# Designing a minibinder against a bacterial four-helix bundle protein

The target is a bacterial four-helix bundle protein, or possibly one domain of it: MYHSFEDLDVWKKACRLATDTYTALKECRDYGLKDQMTRAAVSVASNIAEGAERDSKAEFARFMHIAKGSAAELRTQLYIATRLGVIPAPRAQELVEETKHIAAMLQNLTAKVHVKPKT

The starting binder is: SKEEIIDEILDELKEVLNEGEAEFLRHLLKARAKGDPEGKAAKGFFNYLLEEAEGKPEVKKHLKKGKKKFKKL

Predicted starting complex, target first:
């Protein structure tokens, strides 16, 4: 199924999202918001990697859903950052769209393994 | 020390990573040094950067040197 998470397009996009998030917040002086946003961005990539290292399809899907939650968290924080003027609106919107694309890719991956997260 | 190794890695890569990439890598390396699950992505991120550097031999050279130092971590 998956030989390495490095081969997953969604993981590559999550890495780009994480590095772009750090770049967009380079001059941010709201250190609390910056810490929350960068932590959420890193969490997307790291949870995809963690799930891909599991031998269980159920654990794979669980980590993909955690990553999707982190993407939603970052998306919310990007809307907040836009309202606060911390990130220029056009740049924040690009990152918002990336979080949506990643979430959709994660949803598709979990559907392929036919496993639902336990709630 | 592990902090010194992390600094050496980032110093090697300072001319080939943008600030976002460097900060993200630093986060992953610190997590790796602590045994934090997030650190498991550090090796993969090096491989991702090497893949993105295809056709850029000078960048790839720096990345390989940084990855060699990472193995000490």
């Amino acid at each position: 199924m998956y030989h390495s998470f490095e081969d997953l397009d969604v993981w590559k996009k999550a890495c780009r999202l994480a590095t772009d998030t750090y770049t967009a917040l380079k001059e941010c002086r709201d250190y609390g918001l910056k810490d929350q946003m960068t932590r959420a961005a890193v969490s997307v990539a790291s949870n995809i990697a963690e799930g891909a290292e599991r031998d269980s399809k159920a654990e794979f899907a669980r980590f993909m859903h955690i990553a999707k939650g982190s993407a939603a968290e970052l998306r919310t924080q990007l809307y907040i950052a836009t309202r606060l003027g911390v990130i220029p609106a056009p740049r924040a919107q690009e990152l918002v769209e990336e979080t949506k694309h990643i979430a959709a890719m994660l949803q598709n991956l979990t559907a392929k393994v036919h496993v639902k997260p336990k709630t | 020390s592990k902090e010194e190794i992390i600094d050496e890695i980032l110093d090697e890569l300072k001319e080939v990573l943008n600030e976002g990439e460097a900060e993200f890598l630093r986060h992953l390396l610190k997590a790796r040094a602590k045994g934090d699950p997030e650190g498991k992505a550090a090796k993969g991120f090096f491989n991702y950067l090497l893949e993105e550097a295809e056709g850029k031999p000078e960048v790839k050279k720096h990345l390989k040197k940084g990855k060699k130092k990472f193995k000490k971590l």

All structures and binding outcomes here are computed predictions, not measurements.

1. The first mutant is Glu23Ile, in the binder's second helix, where the glutamate rests against target Tyr22. What Glu23Ile produces is weaker predicted binding than the starting design, which serves as the reference until a mutant improves on it. The mutant has no reliable modelled placement on the target, so its contacts are unknown. Isoleucine branches close to the backbone and may fit beside the tyrosine less well than a long, flexible side chain.

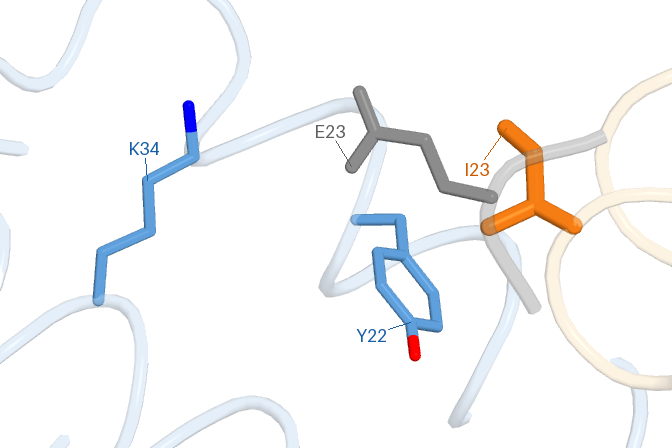
Binder Glu23Ile near target Tyr22 and Lys34, with the old side chain in gray, the new one in orange and target residues in blue. Here and below, any dashes link polar atoms that lie close in one sampled model; the text goes by what most predictions agree on, which may be fewer bonds.

2. This mutant combines Glu19Asp and Leu63Val. Binder Glu19 lies against target Lys26 and forms a salt bridge with it, while Leu63, in the binder's fourth helix, has no consistent target contact. What the pair does is reduce predicted binding. No dependable arrangement of the complex emerges. Both substitutions shorten a side chain, and this mutant alone cannot separate their effects.

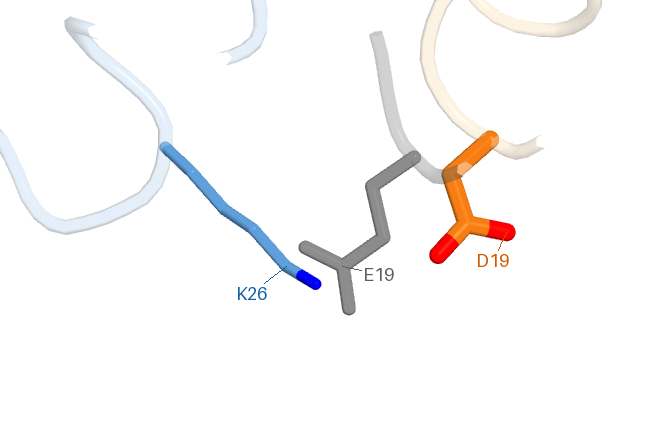
Binder Glu19Asp beside target Lys26.

3. Phe24Trp enlarges a ring in the binder's second helix that nestles among target Cys15, Ala18, Thr19, Tyr22 and Val42. The sequence containing Phe24Trp is predicted to bind more loosely. Its position on the target is uncertain, but a plausible reading is that this largely nonpolar patch accommodates a phenyl ring better than the bulkier indole.

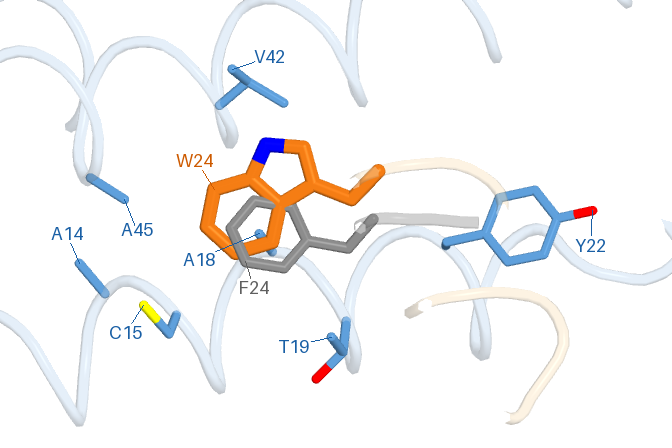
Binder Phe24Trp among target Cys15, Ala18, Thr19, Tyr22 and Val42.

4. Phe24Glu replaces the same ring, on the same patch, with an acidic side chain. The binder bearing Phe24Glu underperforms the reference in predicted binding. There is no trustworthy complex to inspect, though glutamate probably gives up nonpolar packing, and burying its charge would be costly.

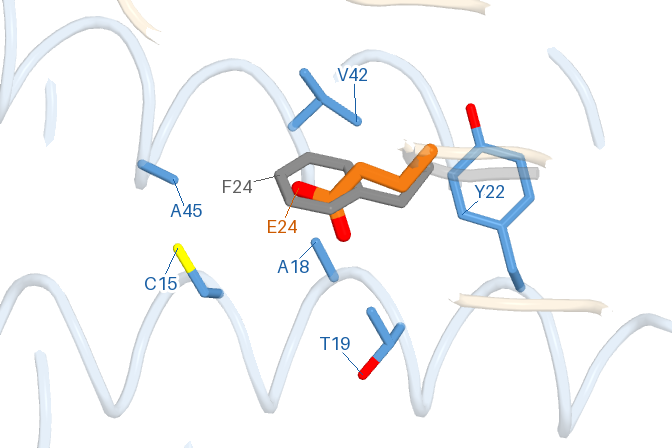
Binder Phe24Glu with target Cys15, Ala18, Thr19, Tyr22, Val42 and Ala45.

5. Phe45Val alters the binder's third helix, where the phenylalanine leans on target Cys15. If the binder undergoes Phe45Val, its complex with the target is expected to form less readily. The prediction leaves the binding geometry unresolved. Valine may simply be too short to cover the surface that the ring reaches.

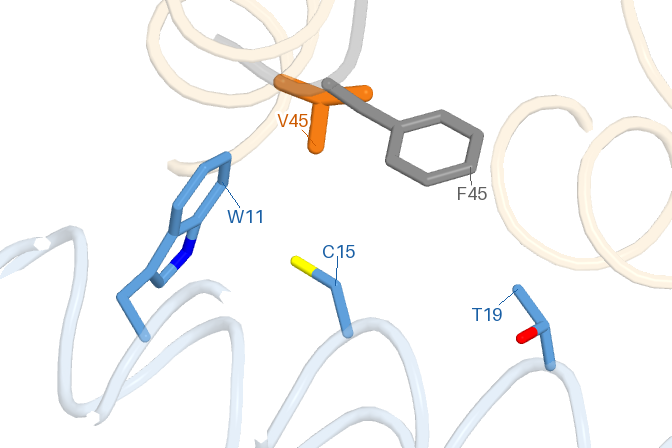
Binder Phe45Val near target Trp11, Cys15 and Thr19.

6. Gly20Thr and Tyr48Gln come together. Binder Gly20 grazes target Thr19, Tyr22 and Thr23, while binder Tyr48 lies against target Trp11 and Lys12 and hydrogen-bonds to target Arg16. This variant is predicted to lose affinity for the target. It cannot be placed with confidence. Threonine might crowd a close approach and glutamine might sacrifice nonpolar contact, but either or both could be responsible.

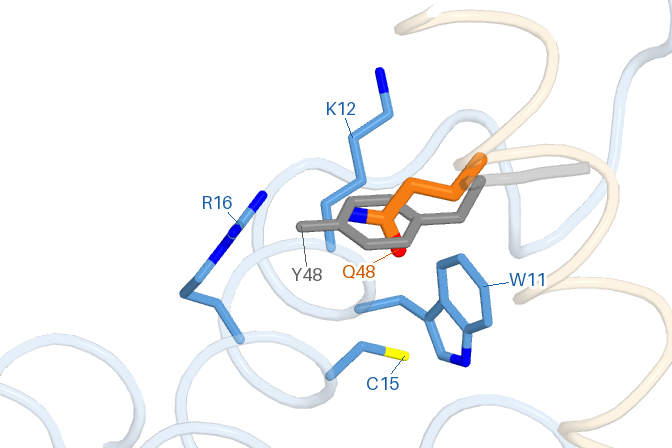
Binder Tyr48Gln with target Trp11, Lys12, Cys15 and Arg16.

7. Phe24Trp returns alongside Phe45Ala, changing both of the binder rings that touch target Cys15. What the combination produces is weaker predicted binding. Again, no well-defined complex results. Since Phe24Trp is already unfavorable alone, this says little about Phe45Ala itself.

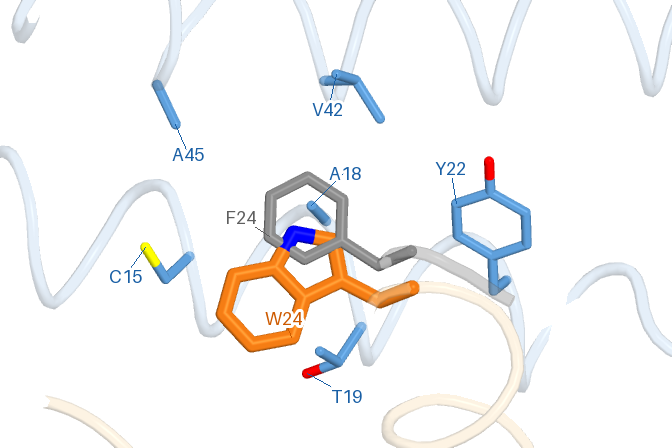
Binder Phe24Trp, from the double mutant, with target Cys15, Ala18, Thr19, Tyr22, Val42 and Ala45.

8. Lys40Ser removes a positive charge from the binder's third helix. The lysine forms a salt bridge with target Glu50 but also sits near the like charge of target Arg54. What Lys40Ser does, basically, is reduce predicted binding. Losing the salt bridge may contribute, as may serine's lower preference for helices, but without a reliable structure neither explanation is secure.

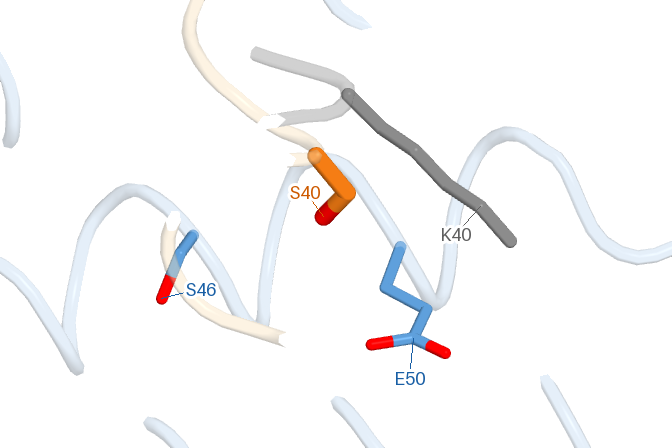
Binder Lys40Ser near target Ser46 and Glu50.

9. Lys43Glu reverses a charge in the same binder helix, at a position with no persistent target contact. The sequence containing Lys43Glu is predicted to bind more tightly, and it becomes the reference. The new glutamate only brushes target Glu6. Elsewhere, binder Asn47 now rests on that same Glu6, while binder Lys40 loses both its salt bridge to target Glu50 and its proximity to target Arg54. The helix may settle differently, since the glutamate's own contact does not explain the gain.

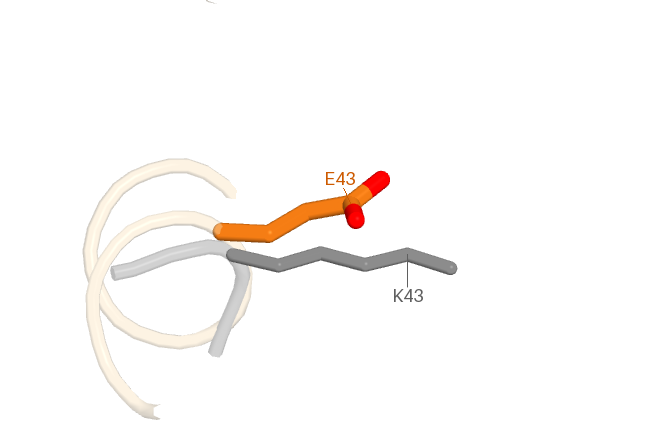
Binder Lys43Glu, with no target residue near enough to be drawn.

10. Glu19Asp is now made alone, shortening the binder side chain that pairs with target Lys26. The binder bearing Glu19Asp performs about like the reference in predicted binding, and the substitution is not kept. Aspartate preserves both the packing and the salt bridge, so either acid seems to serve. This casts suspicion on Leu63Val in mutant 2, although the reference has changed since then.

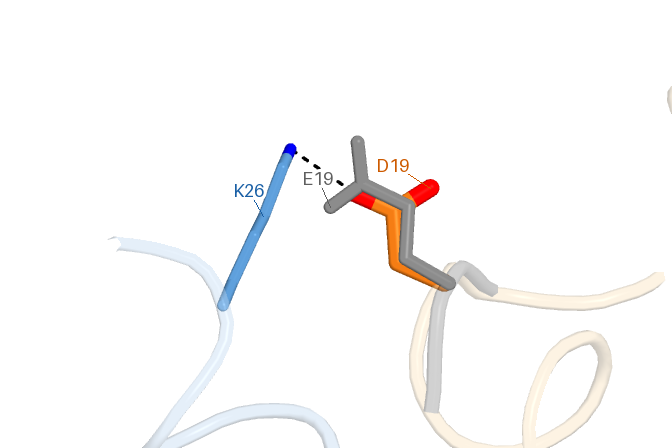
The single binder substitution Glu19Asp beside target Lys26.

11. Asn18Gln is paired with Glu23Val. Asn18, in a binder loop, lightly touches target Thr23, and binder Glu23 lies against target Tyr22. If the binder undergoes both substitutions, its complex is expected to form far less readily. No clear placement is found. The result echoes Glu23Ile, as valine also branches near the backbone, but Asn18Gln may share the blame.

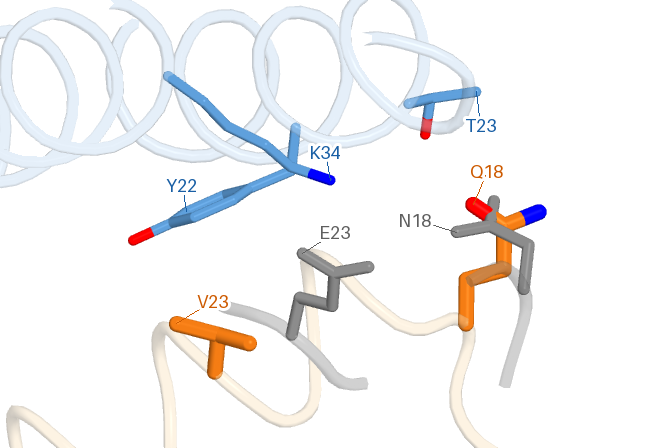
Binder Glu23Val and Asn18Gln with target Tyr22, Thr23 and Lys34.

12. Ala33Val adds bulk in the binder's second helix, where the alanine makes no regular contact with the target. The Ala33Val variant is predicted to lose affinity. Valine makes no regular contact either, so the interface offers no explanation. Its poorer fit to a helical backbone is one possibility.

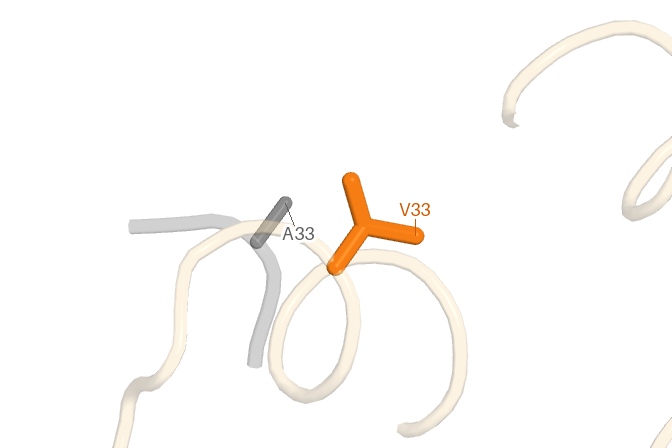
Binder Ala33Val, with no target residue close enough to show.

13. Tyr48Leu swaps an aromatic side chain for an aliphatic one in the binder's third helix. In the current reference, the tyrosine lies against target Trp11 and Lys12, without its earlier hydrogen bond. What Tyr48Leu produces is far tighter predicted binding, and this mutant, which retains Lys43Glu, becomes the reference. Leucine keeps those contacts and also reaches target Cys15, while binder Glu21 gains a salt bridge to target Arg16. A compact nonpolar side chain probably lets the helices fit together more snugly.

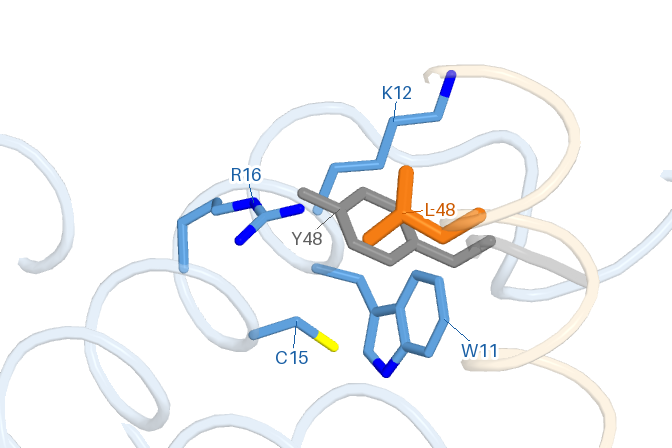
Binder Tyr48Leu with target Trp11, Lys12, Cys15 and Arg16.

14. Gly20Asp adds a charged side chain in the binder's second helix, where the glycine backbone now hydrogen-bonds to target Thr23. What Gly20Asp does is sharply reduce predicted binding. The modelled complex is too uncertain to read. Glycine likely allows an approach that a side chain would obstruct, which would also fit the mutant containing Gly20Thr.

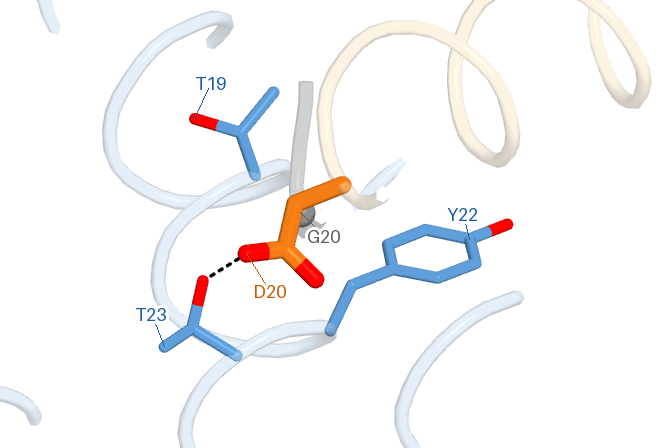
Binder Gly20Asp near target Thr19, Tyr22 and Thr23.

15. Glu21Gln and Ala41Met are made together. Binder Glu21 touches target Thr19 and forms the salt bridge with target Arg16, while Ala41, in the binder's third helix, just skims target Phe5 and Trp11. The sequence containing both is predicted to bind more tightly and becomes the reference. Methionine stretches across target Trp11, Ala45, Ser46 and Ala49. Glutamine stays on target Thr19 but gives up the salt bridge, and binder Asn47 loses its packing against target Glu6. Filling space that alanine leaves open plausibly outweighs these losses, though neither substitution is tested alone.

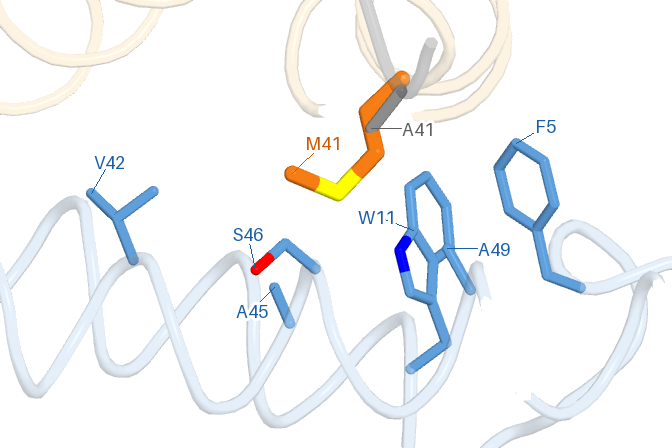
Binder Ala41Met among target Phe5, Trp11, Val42, Ala45, Ser46 and Ala49.

16. Glu23Ile is combined with Phe24Met. Both original binder residues touch target Tyr22, and the phenylalanine also covers target Cys15, Ala18, Thr19 and Val42. The binder bearing this pair underperforms the reference in predicted binding. Isoleucine still meets target Tyr22, but methionine misses target Cys15 and Val42, and binder His27 also loses its contact with that valine. Thinner coverage of the patch is a likely cause, although Glu23Ile, unfavorable alone in mutant 1, may contribute.

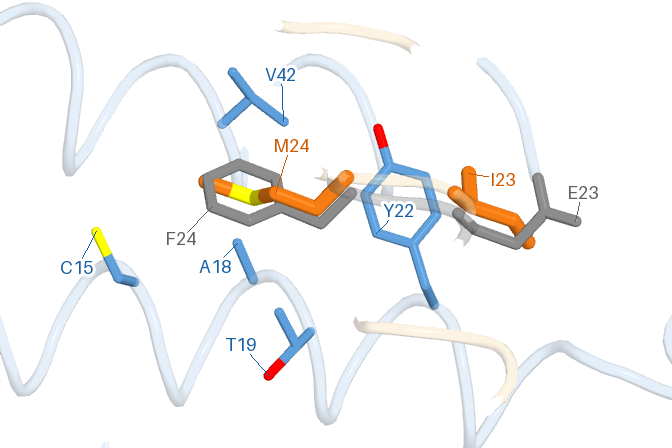
Binder Phe24Met and Glu23Ile with target Cys15, Ala18, Thr19, Tyr22 and Val42.

The best design overall is mutant 15, which carries Glu21Gln, Ala41Met, Lys43Glu and Tyr48Leu. Its interface is modelled with confidence, and its predicted binding is far better than that of the starting binder.

Its sequence is: SKEEIIDEILDELKEVLNEGQAEFLRHLLKARAKGDPEGKMAEGFFNLLLEEAEGKPEVKKHLKKGKKKFKKL

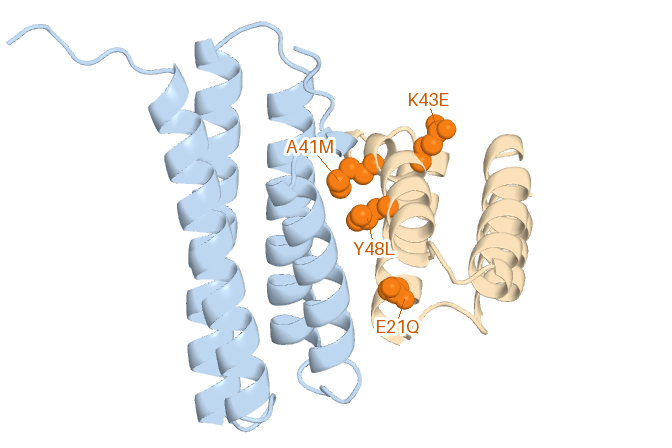
The whole final complex, with the target in pale blue, the binder in pale orange and side chains that differ from the start as orange spheres.

Against this target, the predictions favor closely fitted nonpolar side chains on the binder's second and third helices. Binder Phe24 covers target Cys15, Ala18, Thr19, Tyr22 and Val42, flanked by binder His27 on target Val42 and binder Phe45 on target Cys15 and Thr19. At binder position 48, leucine is much preferred to tyrosine and ends up against target Lys12 and Cys15. A long methionine at binder position 41 spans target Trp11, Ala45, Ser46 and Ala49, and is favored at least in company with binder Gln21. Glycine at binder position 20 appears to let the backbone reach target Thr23.

Around this center, the favored design has acidic residues facing the target's basic ones. Binder Glu19 pairs with target Lys26, where aspartate does about as well, and the untested binder residues Glu51 and Glu52 pair with target Lys12 and Arg16. Binder Glu23 rests on target Tyr22, and binder Asn47 hydrogen-bonds to target Glu6. Glutamate is preferred to lysine at binder position 43, perhaps for indirect reasons.

In the binder, the predictions disfavor a larger ring or an acid at position 24, aspartate at 20, a small side chain at 45, and side chains that branch near the backbone at 23. They also disfavor serine at 40 and valine at 33, so even positions outside the final contact surface deserve care.